Designing a minibinder for ribose-phosphate diphosphokinase

The target is ribose-phosphate diphosphokinase from Desulfosarcina cetonica, and the sequence used may cover just one domain. The site spans several strands, their neighbouring loops and a helical stretch near the C-terminus.

Target sequence: MVGNVAGRDAVIFEDEISTGGTLISTIETLRAAGARTVHAGAVHGVLCGPAIERLRDAPIDSIVVTNTVHVAPAKRLDKLTVLTVAPLFASAIERIHSGESVGALFE

Starting binder, 93 residues in four helices: GSLIDMAKEVLIEQTAEELEKRFPPEDAEELKKFLQELFDEFFEAIEERRRRKGSPDDPRSLYDDFMDVFFGDQAKLLDMIEKIVRRFRRRNS

All structures and binding effects here are computed predictions; none are measured. Each trial makes two mutations in the template, the best binder so far.

Trial 1 makes L11I and F70V. Binder Leu11 touches target Thr66 and Val85, and binder Phe70 meets target Leu88, Phe89 and Phe106. How does predicted binding compare with the template's?

Result: It is worse. Ile11 keeps only target Val85, and Val70 merely grazes the surface. Lost hydrophobic packing is the likely cost, and the template stays.

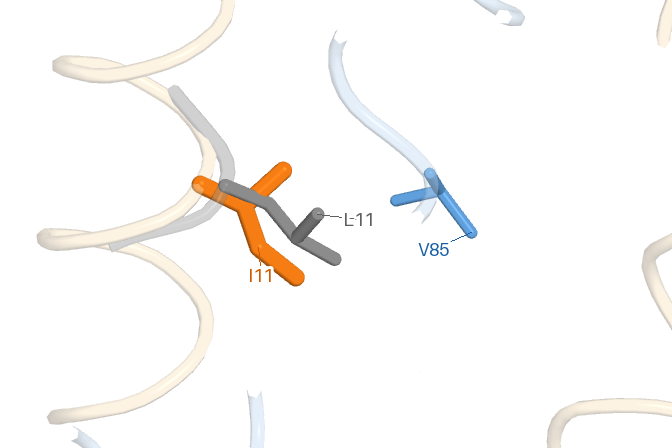
L11I beside target Val85, with the old binder laid onto the new pose; close-ups show old side chains in gray, new ones in orange and target residues in blue. Throughout, dashed lines are the polar contacts of just the one model drawn; some don't hold up in repeat predictions, and the text doesn't count them.

Trial 2 makes S2A and L77K. Binder Ser2 brushes target Asp9, Val11 and His39, while binder Leu77 lies against target Phe89 and Phe106. True or false: the variant is predicted to bind less tightly?

Result: True, by far, and it cannot be placed reliably on the target. A charged lysine probably suits the aromatic patch poorly. Both mutations are dropped.

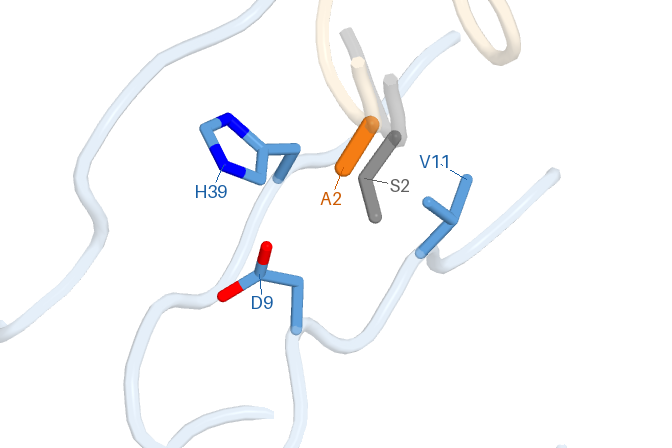
S2A with target Asp9, Val11 and His39.

Trial 3 makes F39A and Q74W. Binder Phe39 contacts target Phe89, and binder Gln74 contacts target Phe106. Does the pair sacrifice predicted binding strength?

Result: Yes, heavily, and the pose becomes uncertain. Alanine may leave a cavity, or tryptophan may crowd its neighbours. The template stands.

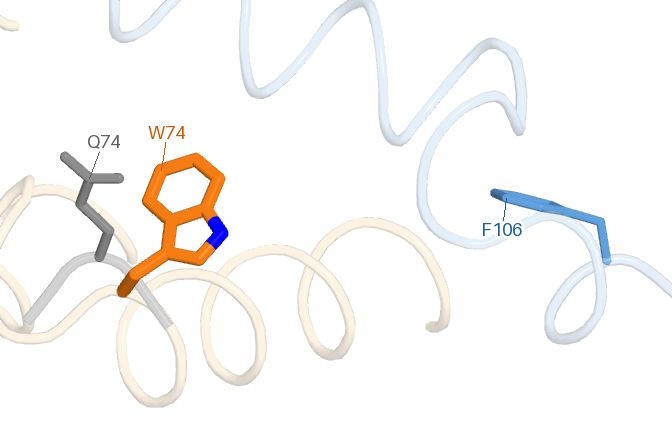
Q74W with target Phe106.

Trial 4 makes E9V and L31V. Binder Glu9 rests on target Phe13, and binder Leu31 on target Ile93. Is the variant a predicted improvement?

Result: No, it is a step backward, with no dependable pose. Valine is shorter and less helix-friendly than either original, which may matter. Neither mutation is kept.

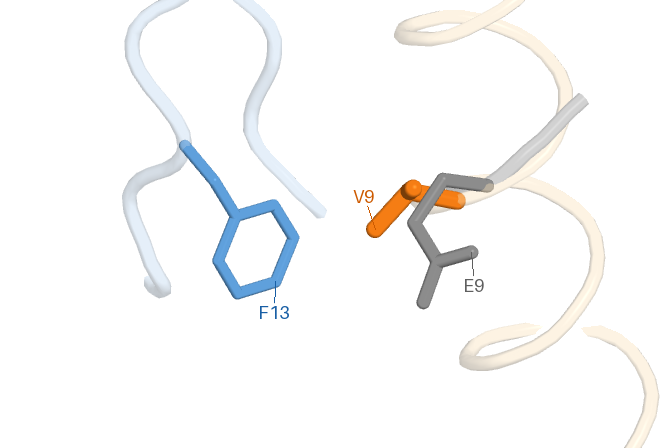
E9V with target Phe13.

Trial 5 makes E9R and V10L. Binder Glu9 touches target Phe13, and binder Val10 touches target Phe13, Gly41, Ala42 and Thr66. How does modelled binding compare with the template's?

Result: It is far better, and this becomes the template. Arg9 stays on target Phe13, while Leu10 leaves that ring and gains target Val43 and Val64. Leucine plausibly fills the strand surface better, and arginine can lie well against an aromatic ring, but their contributions cannot be separated.

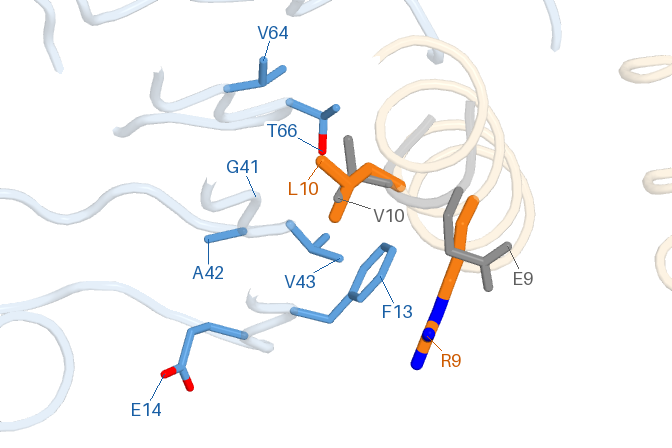
V10L and E9R with target Phe13, Glu14, Gly41, Ala42, Val43, Val64 and Thr66.

Trial 6 makes M6D and F88M. Binder Met6 covers target Val11, Phe13, Ala40, Gly41 and Val64, and binder Phe88 meets target His97. True or false: predicted binding weakens?

Result: True, it weakens sharply, and no trustworthy pose emerges. Burying aspartate's charge on a nonpolar surface is the likelier problem. The template is unchanged.

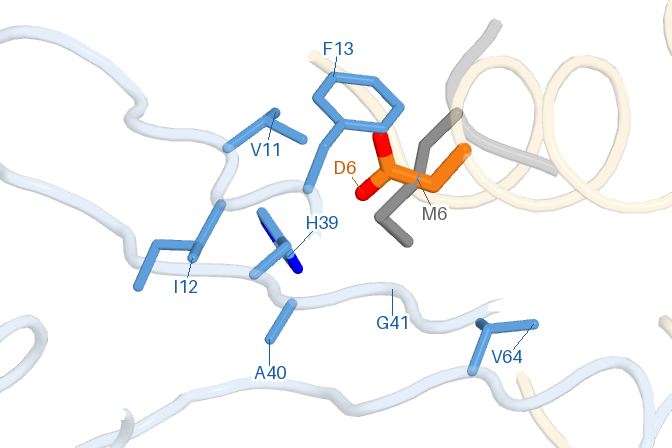
M6D, laid onto the earlier pose, with target Val11, Phe13, Ala40, Gly41, Val64 and nearby residues.

Trial 7 makes A7F and F70I. Binder Ala7 only skims target Leu83, while binder Phe70 contacts target Leu88, Phe89 and Phe106. Is predicted strength sacrificed?

Result: No, it improves, and both mutations carry forward. Phe7 settles on target Val64 and Leu83, and Ile70 on target Val85 and Phe89. Binder Gln14 also trades a hydrogen bond to the backbone of target Thr66 for one to Asn67. The new ring may fill spare room, and isoleucine seems to reach farther than valine at 70, though neither mutation is tested alone.

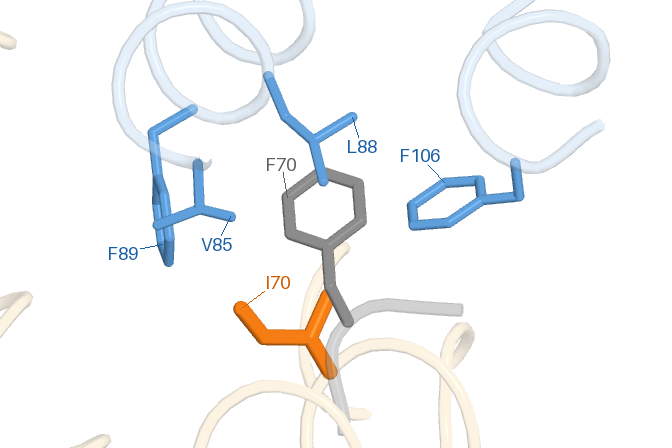
F70I with target Val85, Leu88, Phe89 and Phe106.

Trial 8 makes L19M and R22E. Binder Leu19 touches target Ala90 and Ile93. Binder Arg22 lies on target Ala90, hydrogen-bonds to Ser91 and forms a salt bridge with Glu94. Does the variant improve predicted binding?

Result: No, it is a large step backward and is discarded. Met19 retains leucine's partners, but Glu22 loses both polar links and only grazes target Glu94. Replacing an attractive charge with a repulsive one probably explains much of the loss.

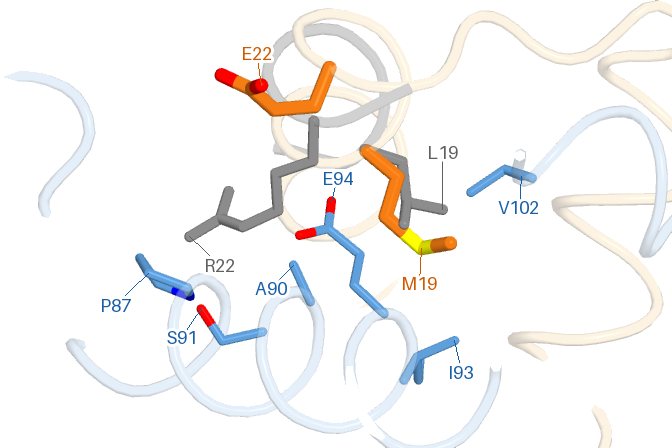
L19M and R22E with target Pro87, Ala90, Ser91, Ile93, Glu94 and Val102.

Trial 9 makes E18Q and R89M. Binder Glu18 touches target Pro87 and Ala90, while binder Arg89 leans on target His97 and hydrogen-bonds to its backbone. How does computed binding compare with the template's?

Result: It is far worse, and the pose is unresolved. Methionine's side chain cannot donate that hydrogen bond, although E18Q may also contribute. The template remains.

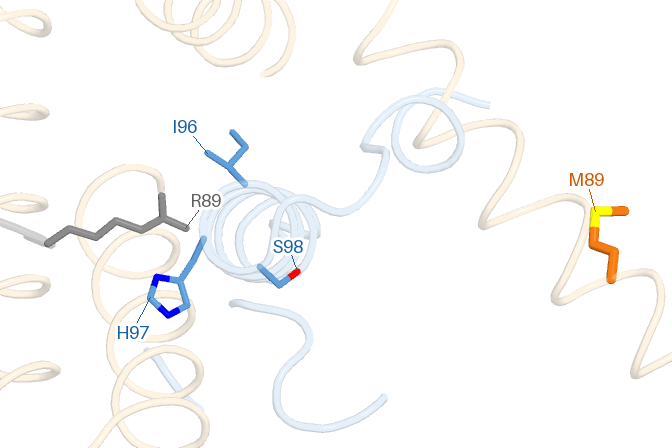
R89M, laid onto the earlier pose, with target Ile96, His97 and Ser98.

Trial 10 makes M6L and I81K. Binder Met6 contacts target Val11, Ala40, Gly41 and Val64, and binder Ile81 contacts target Ala92, Ile93 and Ile96. True or false: the variant is expected to bind less tightly?

Result: True, much less tightly, so it is set aside. Leu6 misses target Val64, Lys81 finds no stable partner, and binder Gln74, Leu77 and Leu78 all lose contacts. The lysine appears to loosen helix 4 from its hydrophobic seat.

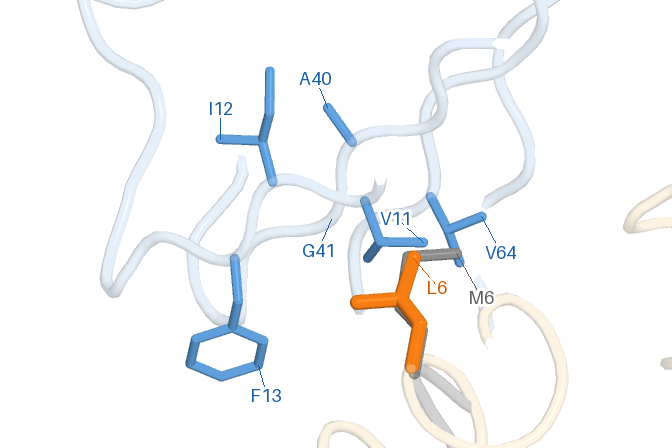
M6L with target Val11, Ile12, Phe13, Ala40, Gly41 and Val64.

Trial 11 pairs M6L with R22Y. Binder Met6 sits on the target's strands, and binder Arg22 links to target Ser91 and Glu94. Does this sacrifice modelled strength?

Result: Yes, a great deal, and the template stays. Leu6 keeps methionine's partners this time, whereas Tyr22 touches target Glu94 without either polar link. As in trial 8, losing arginine is the likely cause, though M6L is not cleared.

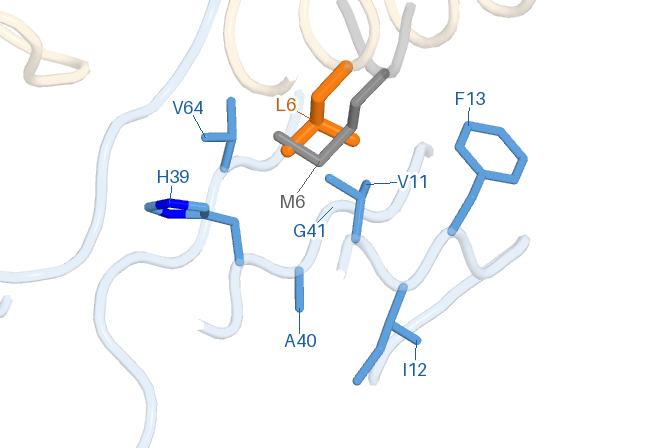
M6L with target Val11, Phe13, Ala40, Gly41, Val64 and nearby residues.

Trial 12 makes P59M and F71Y in helix 3. Binder Pro59 touches target Ser62 and Val64, and binder Phe71 touches target Phe106. Is this a predicted improvement?

Result: Yes, and it becomes the template. Met59 and Tyr71 keep the same partners, so the contacts do not explain the gain.

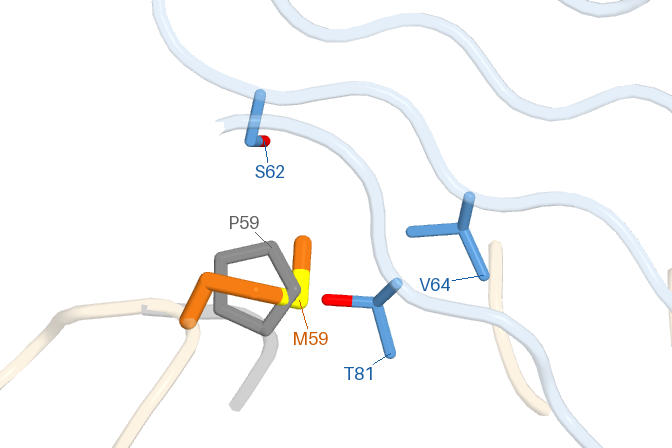
P59M with target Ser62, Val64 and Thr81.

Trial 13 makes L31Y and R89K. Binder Leu31 meets target Ile93, and binder Arg89 hydrogen-bonds to the backbone of target His97. How does predicted binding compare with the template's?

Result: It is comparable, so the template is retained. Lys89 preserves the backbone bond, suggesting that either basic residue can serve. Tyr31 keeps target Ile93 and adds a hydrogen bond to His97, with no net benefit for the pair.

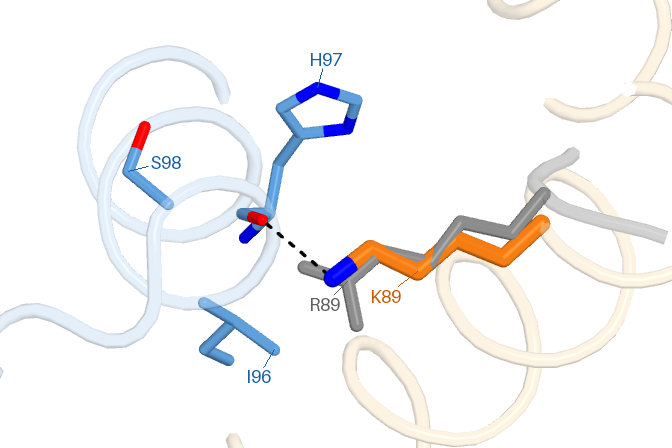
R89K with target Ile96, His97 and Ser98.

Trial 14 makes T15M and L19Q. Binder Thr15 lightly touches target Ala86, Phe89 and Ala90, while binder Leu19 rests on target Ala90 and Ile93. True or false: computed binding weakens?

Result: True, greatly, and neither mutation is kept. Met15 reaches target Ala86 and Phe89, but Gln19 holds no lasting contact and the binder shifts. A polar amide probably suits this nonpolar spot badly, and the larger Met15 may add to the shift.

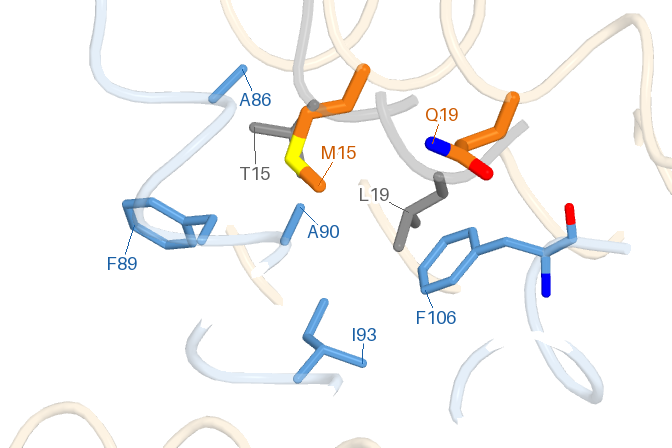
T15M and L19Q with target Ala86, Phe89, Ala90, Ile93 and Phe106.

Trial 15 makes E17L and R89K. Binder Glu17 hydrogen-bonds to target His44, and binder Arg89 to the backbone of target His97. Is predicted strength sacrificed?

Result: No, it is about preserved, and the template stays. Lys89 again keeps its bond, while Leu17 only brushes target Val43, His44 and Thr68. The bond to His44 thus appears dispensable.

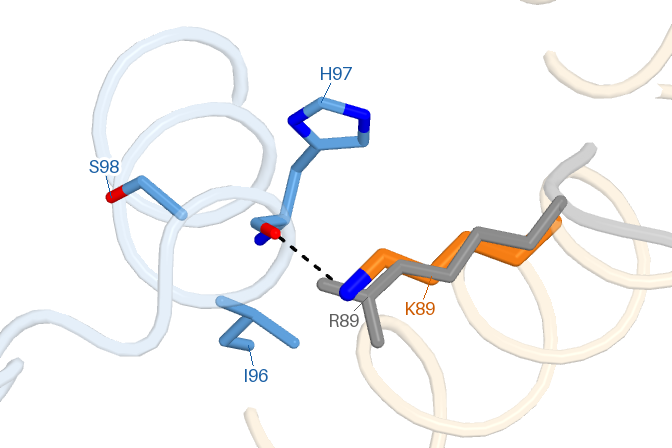
R89K with target Ile96, His97 and Ser98.

Trial 16 makes E17D and L19N. Binder Glu17 bonds to target His44, and binder Leu19 contacts target Ala90 and Ile93. Does the variant improve modelled binding?

Result: No, it falls far behind and is dropped. Asp17 has no consistent contact, and Asn19 gains a hydrogen bond to the backbone of target Ala90 but loses Ile93. Since trial 15 tolerates losing the His44 bond, the polar residue at 19 is the stronger suspect.

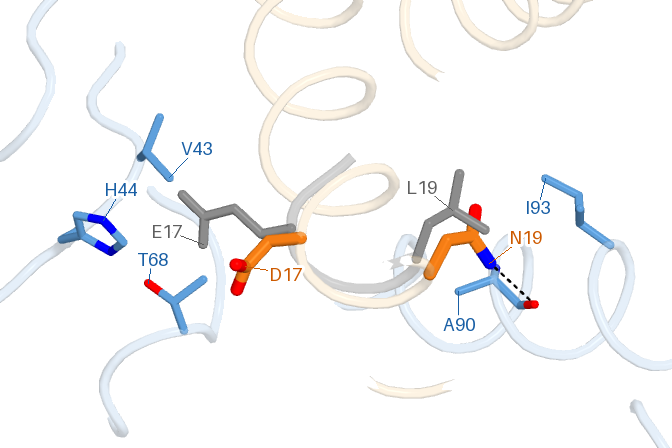
L19N and E17D with target Val43, His44, Thr68, Ala90 and Ile93.

Trial 17 makes S2A and M6I. Binder Ser2 skims target Val11, and binder Met6 covers target Val11, Ala40, Gly41 and Val64. How does predicted binding compare with the template's?

Result: It is roughly equal, and the template stands. Ala2 remains peripheral, while Ile6 exchanges target Gly41 for Phe13 and His39, apparently an even trade. Tolerance of S2A here points to L77K as the trouble in trial 2.

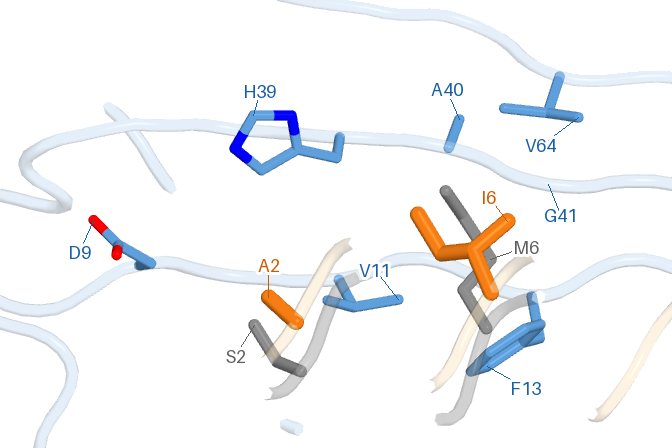
M6I and S2A with target Asp9, Val11, Phe13, His39, Ala40, Gly41 and Val64.

The best design comes from trial 12 and carries A7F, E9R, V10L, P59M, F70I and F71Y. It is predicted to bind far better than the starting binder, with a confidently modelled interface.

Final sequence: GSLIDMFKRLLIEQTAEELEKRFPPEDAEELKKFLQELFDEFFEAIEERRRRKGSPDDMRSLYDDFMDVIYGDQAKLLDMIEKIVRRFRRRNS

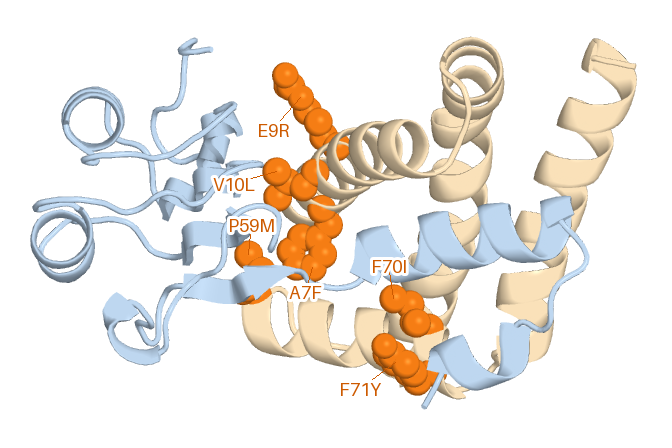
The final complex, with the target pale blue, the binder pale orange and side chains that differ from the start as orange spheres.

For this target, the predictions favor hydrophobic coverage of both the strands and the helices, bearing in mind that every mutation is judged in a pair. On the strands, around target Val11, Val43, Val64 and Leu83, they favor methionine or isoleucine at binder position 6, phenylalanine at 7 and leucine at 10, with Arg9 against target Phe13. On the helices, they favor keeping binder Leu19, Leu77 and Ile81 against target Phe89, Ala90, Ile93, Ile96 and Phe106. The best design also places Met59 on target Val64, Ile70 on Val85 and Tyr71 on Phe106.

Among polar contacts, the predictions favor arginine at binder 22 for target Ser91 and Glu94, and arginine or lysine at binder 89 for the backbone of target His97. Binder positions 2 and 17 appear more forgiving. The changes to avoid are charges at binder 6, 77 or 81, polar amides at 19, and removal of the positive charge at 22 or 89.